# Shaping a minibinder for a DUF6876 family protein

A tryptophan, with its broad aromatic ring, sits in a loop of our target, a DUF6876 family protein from Pseudoroseomonas vastitatis. We begin with a helical minibinder of 92 residues. All structures and outcomes here are computed, so better and worse refer to predictions, with no affinity measured.

Target sequence: MTRIDRLILHPPDVSSPKGRKEEAALMDAATLSTNLAHFTGSESIYRHWMSKSAFMTEGCMYLAENGNCLWLFDIIVSHQSNPRVRREPFQAWKLVVNEDRSAVVSVTDGNRKKPILEQLVPFTDFMLKEITIWMEGSPGQMVMMLKTER

Starting binder: MLMEVIYLLMRGDPREALELKKEAIRRGDFEVAVYMIMAFGYYYFGGEFDEEYDEAMEELLEFLRENFPDVLEEVEEKLREIEEEFREEAAQ

Structure prediction before any mutation:
Amino acid sequence: MTRIDRLILHPPDVSSPKGRKEEAALMDAATLSTNLAHFTGSESIYRHWMSKSAFMTEGCMYLAENGNCLWLFDIIVSHQSNPRVRREPFQAWKLVVNEDRSAVVSVTDGNRKKPILEQLVPFTDFMLKEITIWMEGSPGQMVMMLKTER
Amino acid sequence: MLMEVIYLLMRGDPREALELKKEAIRRGDFEVAVYMIMAFGYYYFGGEFDEEYDEAMEELLEFLRENFPDVLEEVEEKLREIEEEFREEAAQ
């Protein structure tokens, strides 16, 4: 792994190294949940910064920015090279945060309960207990969206 | 700063992103410069890049060439990999 690969896969925290600034910048869970419910459709989609073919709705952009969770979308995008994931035209991604602040990201095809794969996240300060991101489209344009935006 | 730049580029707000580029170069911050180049690379080879971004890309690469030539070598390899992804898809 080169220095550049490490930087890309594990971007440094460009906010304050630690302390009150980072805590003060985070939106509380109730406010985030309320605001997310307002995204019911999207007139614009935005290319994910590390992908030629994965896009995000306005609701996903809002969630990433205000939930400080772009890394979740990075994880989703990173798995699109896996044939077991890529073959699914509809993907239901779910993040579940545990009480010890670890989390699991998983994906299903929306029909079966058993996940196609799971990825452990050792630590997150994400403020919601869980969130679901739907990903749907065609080869060359797969769009990540909130459930309310479909 | 880096996350702010990424979001500005994704939202298509280049003027603020380019001001942060100037600040990163002034400070000698090669990490921000690398991330900007990588993000620009995906927009560049995806055909969503305009002349203002071309000039910014060239400036960032020259900054690395002058101050961090070993980093530049790694960045150029990554840019070739990104270009290859788009070329392979276009060939299909």
């Amino acid at each position: 792994m080169t220095r550049i690969d490490r930087l890309i896969l594990h971007p440094p925290d460009v906010s304050s190294p630690k302390g009150r600034k980072e805590e003060a910048a985070l939106m509380d869970a109730a406010t985030l949940s309320t605001n997310l419910a307002h995204f019911t459709g999207s007139e614009s989609i935005y290319r994910h910064w590390m992908s030629k073919s994965a896009f995000m709705t306005e609701g996903c952009m809002y969630l990433a920015e205000n939930g400080n969770c772009l890394w979740l979308f990075d994880i989703i995008v990173s798995h699109q090279s896996n044939p077991r994931v890529r073959r699914e035209p509809f993907q239901a991604w779910k993040l579940v945060v545990n009480e010890d602040r670890s989390a699991v990201v998983s994906v299903t095809d929306g029909n079966r309960k058993k996940p196609i794969l799971e990825q452990l996240v050792p630590f997150t300060d994400f403020m919601l207990k869980e969130i679901t991101i739907w990903m749907e489209g065609s080869p060359g344009q797969m769009v990540m969206m909130l459930k309310t935006e479909r | 700063m880096l996350m702010e730049v990424i979001y500005l580029l994704m939202r298509g707000d280049p003027r603020e992103a380019l001001e942060l580029k100037k600040e990163a170069i002034r400070r000698g911050d090669f990490e921000v410069a690398v991330y900007m180049i990588m993000a620009f690379g995906y927009y560049y080879f995806g055909g969503e890049f305009d002349e203002e971004y071309d000039e910014a890309m060239e400036e960032l690469l020259e900054f690395l060439r002058e101050n961090f030539p070993d980093v530049l070598e790694e960045v150029e390899e990554k840019l070739r990999e990104i270009e290859e992804e788009f070329r392979e898809e276009a060939a299909q």

That tryptophan is the target's Trp49. Each candidate makes substitutions in the template, the best binder so far, and is compared with it.

## A39H

Q: The binder's Ala39, in helix 3, grazes the target's Trp49. What happens with histidine there?

A: Predicted binding is weaker, and no reliable pose emerges. The larger, polar ring may not fit beside the tryptophan.

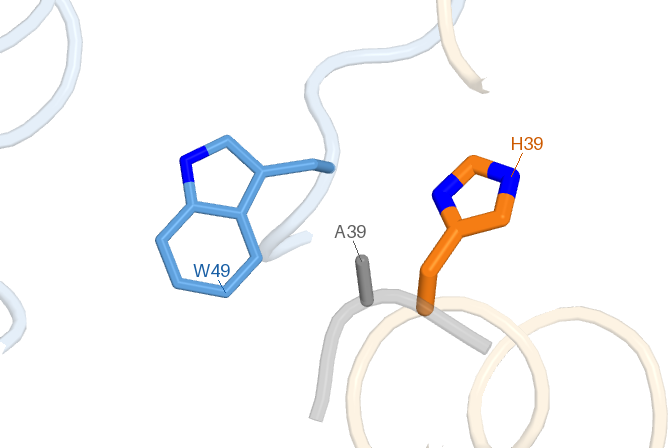
A39H beside target Trp49, with the old side chain gray, the new one orange and the target's residues blue. The close-ups each come from a single predicted structure, whose polar contacts are dashed; the text goes by what most predictions agree on, which may be fewer bonds.

## R11H, E74L, V75T, E89S

Q: Binder Arg11 lies against target Met61 and pairs with Glu65. In helix 5, binder Glu74 and Val75 touch target Ile4, and Glu89 pairs with target Lys52. How does replacing them all fare?

A: The candidate ranks far worse, with no dependable pose. Lost salt bridges could contribute, but no substitution is isolated.

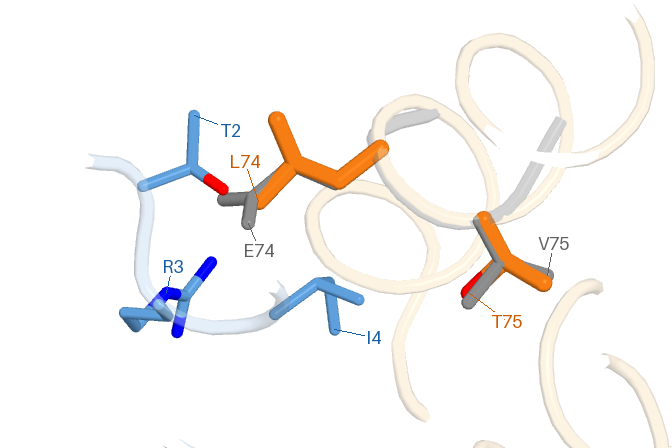
E74L and V75T near target Thr2, Arg3 and Ile4, overlaid on the template's pose.

## Y42F, E74D, E85D, E89L

Q: Binder Tyr42 rests on target Met50 and Ser51, Glu74 hydrogen-bonds to the target's Ile4 backbone, and Glu85 and Glu89 reach target Lys52, the former only just. What do these substitutions do?

A: They give a poorer predicted binder whose placement is uncertain. Removing a hydroxyl and a charge while shortening other acids may cost polar contacts.

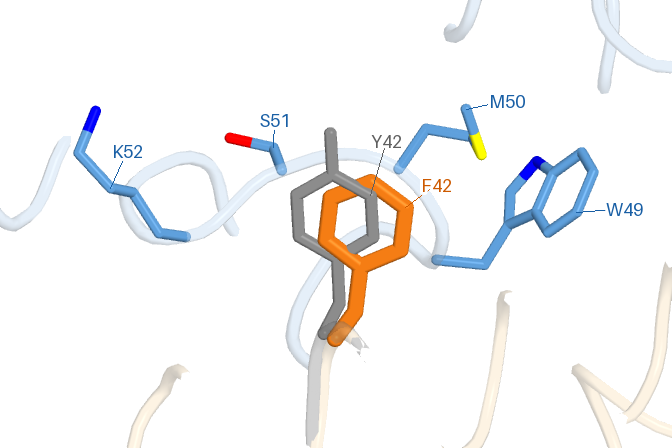
Y42F near target Trp49, Met50, Ser51 and Lys52, overlaid on the template's pose.

## M3R, R11Q, Y35R, E85L

Q: Binder Met3 touches target Val14 and Leu70, while Tyr35 covers target Leu7, Ile8, Pro11, Pro12 and Trp49. What if both become arginine, and binder Arg11 (paired with target Glu65) and Glu85 (brushing target Lys52) lose their charges?

A: Predicted binding is much weaker, and the pose is unresolved. Trading Tyr35's hydrophobic packing for a charge is one suspect among several.

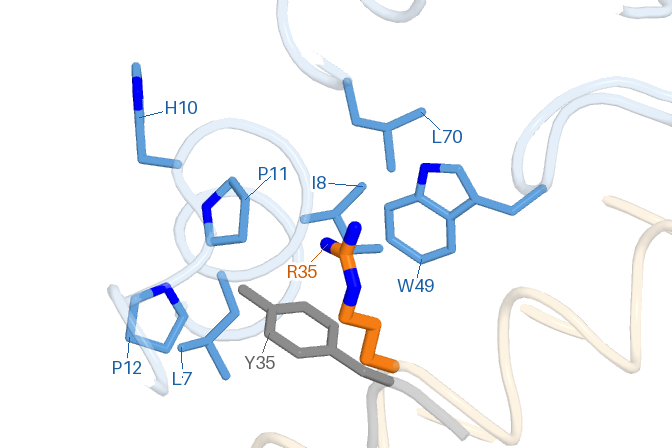
Y35R near target Leu7, Ile8, Pro11, Pro12 and Trp49, overlaid on the template's pose.

## Y7W

Q: Binder Tyr7, in helix 1, packs against target Ala64, Glu65 and Leu70 and hydrogen-bonds to Ala64's backbone. How does tryptophan compare?

A: It is predicted to diminish binding, leaving no trustworthy pose. The larger ring may crowd the target's helix.

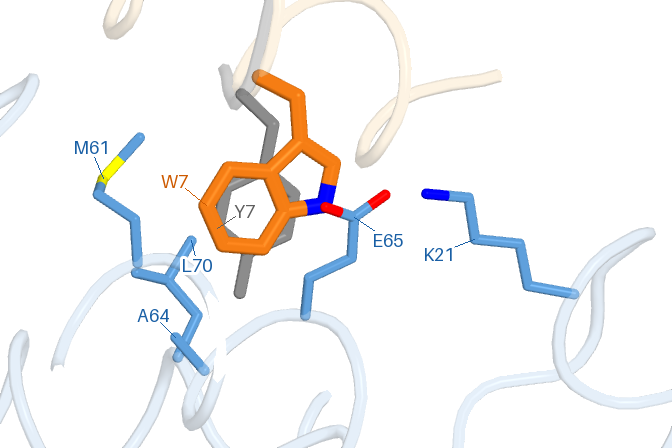
Y7W near target Met61, Ala64, Glu65 and Leu70.

## Y7F, E31F, Y42H, F86P

Q: Binder Tyr7 bonds to target Ala64, Glu31 touches target Leu7, Tyr42 meets target Met50 and Ser51, and Phe86 meets target Lys52. What follows from changing these together?

A: The result ranks far worse and cannot be placed confidently. Proline may disrupt helix 5, so phenylalanine at position 7 cannot be judged separately.

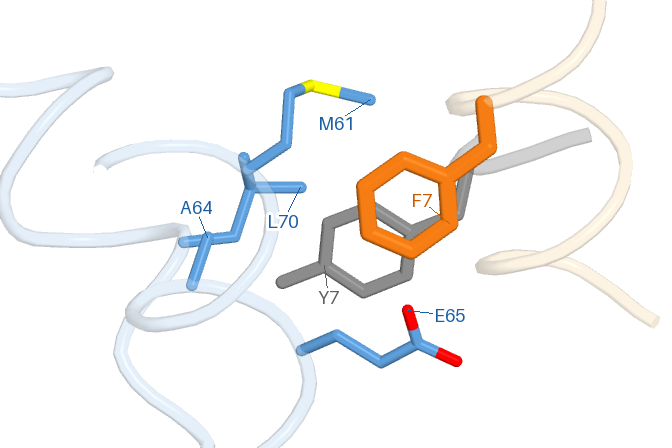
Y7F near target Met61, Ala64, Glu65 and Leu70.

## M10Y, Y42F, E74Q, E85P

Q: Binder Met10 packs against target Trp49 and Met61. What if it changes along with binder Tyr42, Glu74 and Glu85, which sit by target Met50, Ile4 and Lys52, respectively?

A: This is a much poorer predicted binder, without a settled pose. A rigid ring may fit badly where flexible methionine lay, or proline may distort helix 5.

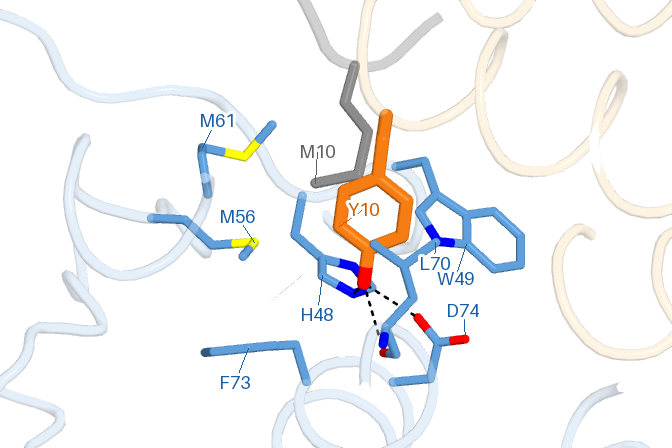
M10Y among target His48, Trp49, Met56, Met61 and Leu70.

## E89T

Q: Binder Glu89 forms a salt bridge with target Lys52. What does neutral threonine do?

A: Predicted binding is essentially unchanged. Thr89 packs against the lysine and hydrogen-bonds to it, suggesting that the charge is dispensable. The template keeps Glu89.

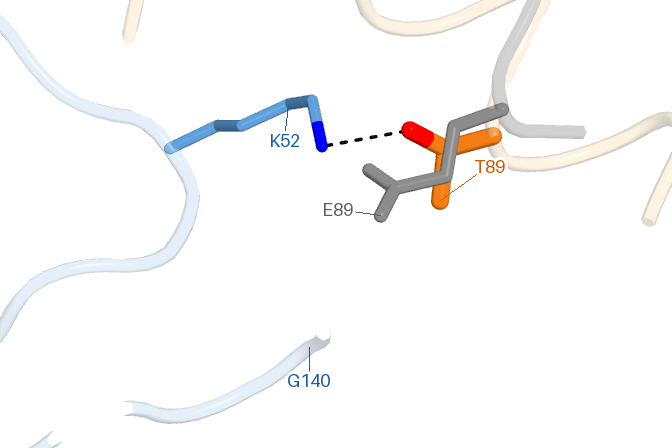
E89T with target Lys52 and Gly140.

## Y7K

Q: Binder Tyr7 touches target Ala64, Leu70 and the acidic Glu65. How does lysine fare?

A: It ranks far worse, and no convincing pose appears. Despite the nearby acid, burying a charge against nonpolar neighbors is probably costly.

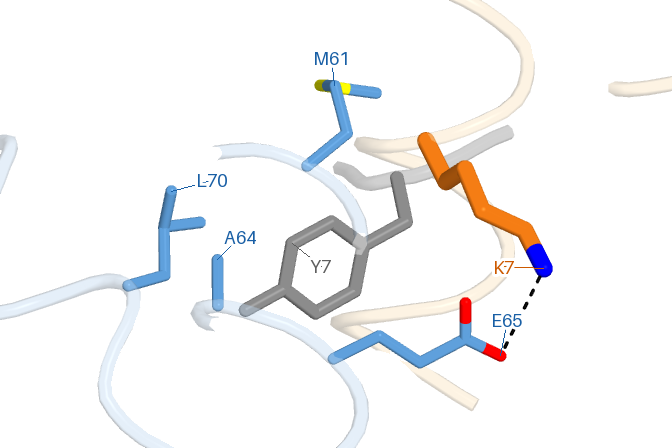
Y7K near target Met61, Ala64, Glu65 and Leu70.

## M10A, R11K, E73A, K78E

Q: Binder Met10 touches target Trp49 and Met61, Arg11 pairs with target Glu65, Lys78 pairs with target Asp5, and Glu73 has no steady partner. What does this set do?

A: It is predicted to diminish binding greatly, with the pose left uncertain. Alanine may leave a hollow beside Trp49, though the charge reversal at position 78 could also matter.

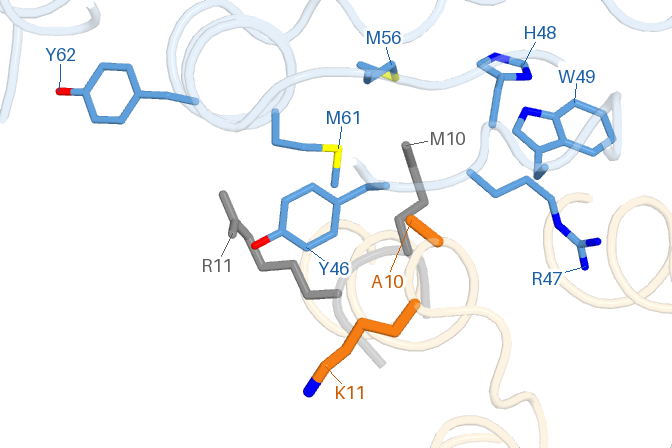
M10A and R11K near target His48, Trp49, Met56, Met61 and Tyr62.

## Y7L

Q: Binder Tyr7 offers a ring to target Ala64, Glu65 and Leu70, plus a hydrogen bond to Ala64. How does leucine compare?

A: Predicted binding is much stronger, and this candidate becomes the template. Binder Leu7 packs against target Met61 and Glu65, Met3 gains target Glu65 and Asn68, and Ile6 gains target Leu70. The Ala64 hydrogen bond disappears, as do the salt bridges from binder Glu48 and Glu89. A compact, nonpolar side chain probably lets helix 1 settle better than rings or lysine allow.

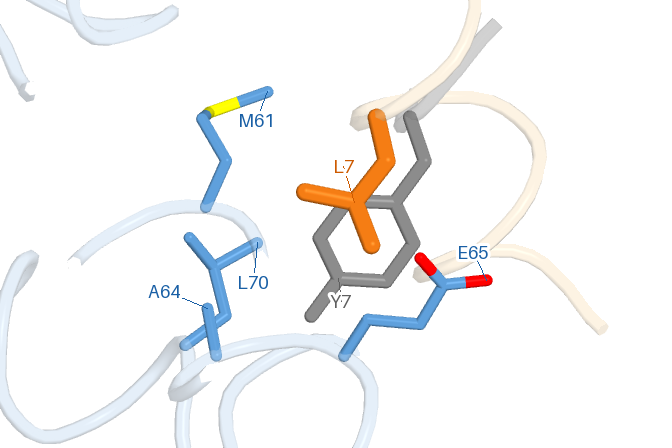
Y7L near target Met61, Ala64, Glu65 and Leu70.

## I6M, Y35A, V71I, E89Q

Q: In the new template, binder Ile6 touches target Trp49 and Leu70, Tyr35 reaches target Leu7 and Pro12, Val71 skims target Arg3 and Ile4, and Glu89 bonds to target Ser51. What happens when all change?

A: The candidate ranks worse. Binder Met6 keeps Trp49 but loses Leu70, and Ala35 has no steady contact. Binder Ile71 packs against target Arg3 and Gln89 bonds to the target's Met50 and Lys52 backbone, but the lost packing seems to outweigh such gains.

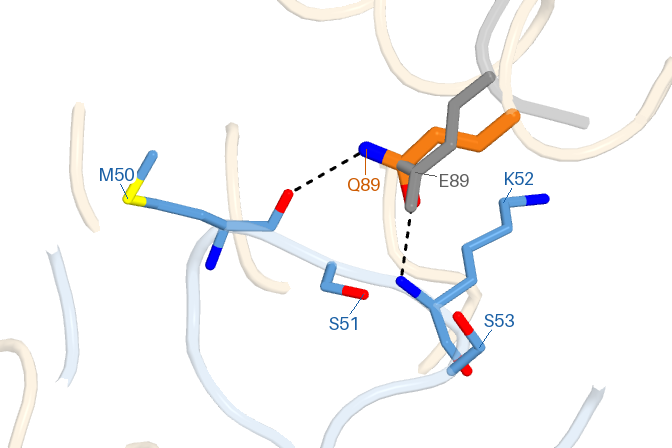
E89Q near target Met50, Ser51, Lys52 and Ser53.

## M3E, Y43R, D70Q, A90T

Q: Binder Met3 lies on target Glu65, Asn68 and Leu70, Tyr43 on target Arg47 and Trp49, and Ala90 on target Lys52, while Asp70 pairs with target Arg3. How do these replacements fare?

A: Predicted binding is far weaker. Binder Glu3 retains only Leu70, and the other new residues make no lasting contact. Like charges may repel, with Glu3 near target Glu65 and Arg43 near target Arg47.

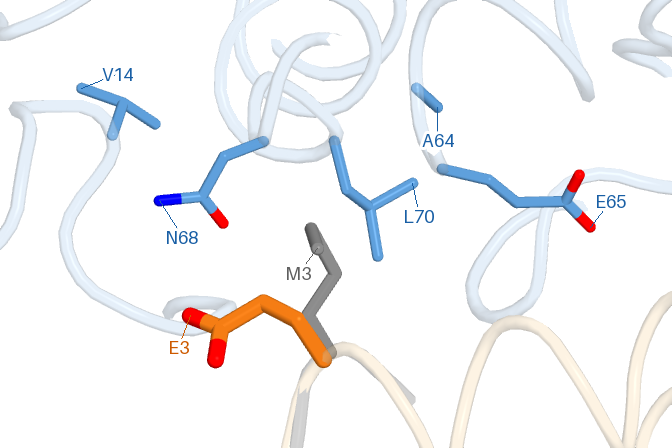
M3E near target Val14, Ala64, Glu65, Asn68 and Leu70.

## M3R, K21I, Y43M, K78E

Q: Binder Met3 touches target Glu65, Asn68 and Leu70, Tyr43 touches target Arg47 and Trp49, Lys78 touches target Ile8, and Lys21, in helix 2, has no steady partner. What does this combination do?

A: It is predicted to boost binding, and all its substitutions enter the template. The pose shifts, with binder Arg3 forming a salt bridge to target Glu23 and a hydrogen bond to Asn68. Binder Met43 preserves the tyrosine's contacts, Glu78 grazes target Arg6, and Ile21 stays out of contact. The new salt bridge plausibly helps, but M3R is never tested alone and also appeared in a much poorer candidate.

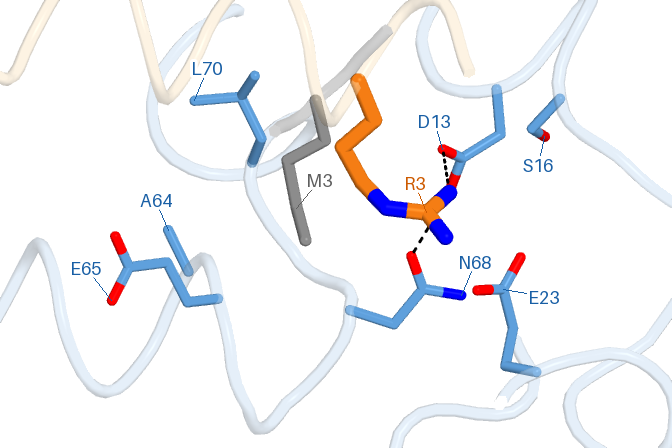
M3R near target Glu23, Glu65, Asn68 and Leu70.

## I6L, A39S, Y44I, G46I

Q: Binder Ile6 and Ala39 both touch target Trp49, while Tyr44 and Gly46, in helix 3, skim target Arg47. What comes of replacing them?

A: The result is a far poorer predicted binder. Binder Leu6 and Ser39 keep their partners, Ile44 has none, and Ile46 packs against target Met50, Ser51 and Lys52. Meanwhile binder Met43 loses target Arg47 and Phe86 loses target Lys52. Bulk in place of glycine may push the loop away.

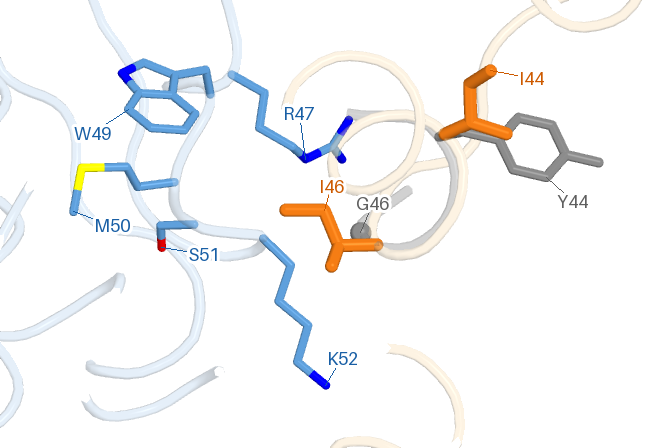
G46I and Y44I near target Arg47, Trp49, Met50, Ser51 and Lys52.

## E77R

Q: Binder Glu77, in helix 5, has no steady target contact. What does reversing its charge do?

A: The ranking stays about level, and the template is retained. Arg77 also finds no partner, which probably explains the indifference.

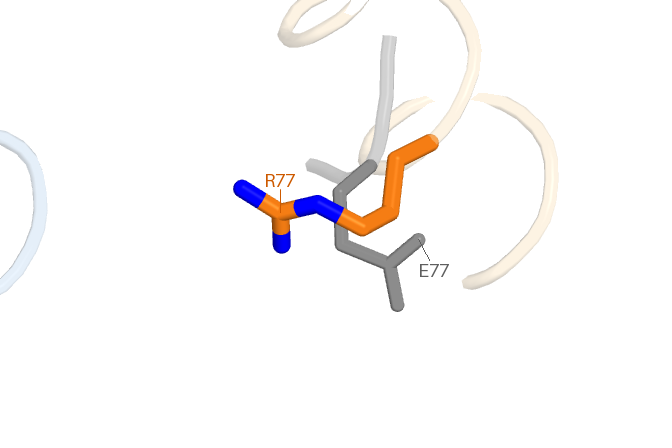
E77R, with no target residue close enough to be drawn.

## R11Y, V32L, G46Q, E81W

Q: Binder Arg11 now pairs with target Glu58 and Glu65, Gly46 brushes target Arg47 and Lys52, and Val32 and Glu81 lack steady contacts. How does this candidate fare?

A: It ranks far worse, with no reliable pose. Tyrosine cannot form arginine's salt bridges, a plausible cause that the accompanying substitutions leave unproven.

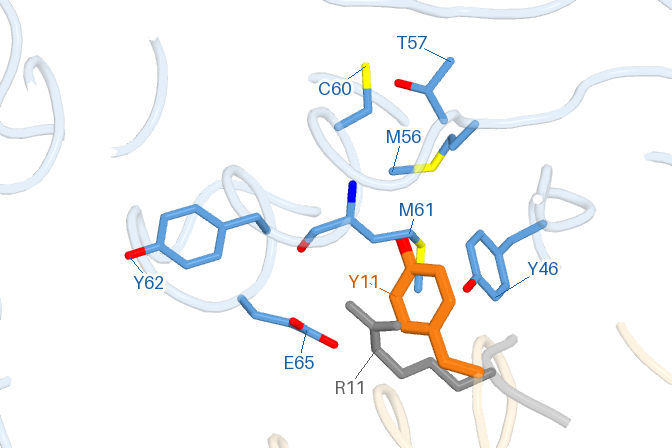
R11Y near target Met56, Met61, Tyr62 and Glu65, overlaid on the template's pose.

## What this target wants

The best design carries Y7L together with M3R, K21I, Y43M and K78E. It ranks far better than the start, and its predicted interface is confident.

Final binder: MLREVILLLMRGDPREALELIKEAIRRGDFEVAVYMIMAFGYMYFGGEFDEEYDEAMEELLEFLRENFPDVLEEVEEELREIEEEFREEAAQ

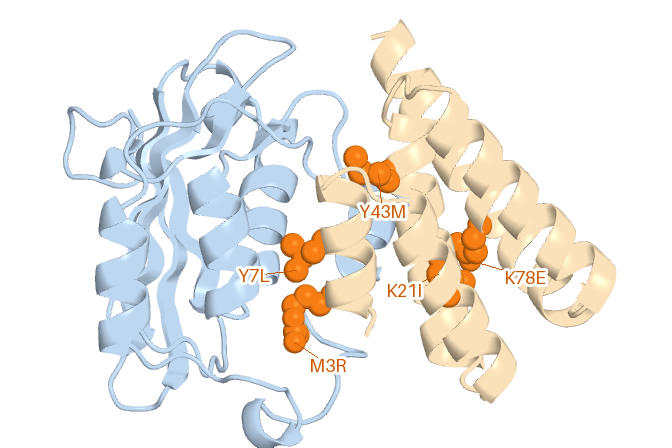
The whole final complex, with the target pale blue, the binder pale orange and side chains that differ from the start as orange spheres.

The predictions favor nonpolar packing around target Trp49, supplied by binder Ile6, Met10, Ala39, Tyr42 and Met43. The clearest preference is for compact leucine at binder position 7, against target Glu65 and Leu70. Alongside this packing, they favor binder Arg3 facing target Glu23 and Asn68, and Arg11 facing target Glu58 and Glu65, though neither is tested alone. Binder Met43 also holds target Arg47, and Phe86 rests on target Lys52.

Single substitutions argue against tyrosine, tryptophan or lysine at binder position 7 and histidine at 39. Combined substitutions suggest, less firmly, avoiding an acid at 3, replacement of Met10 or Arg11, arginine at 43, bulk at 46 and proline in helix 5.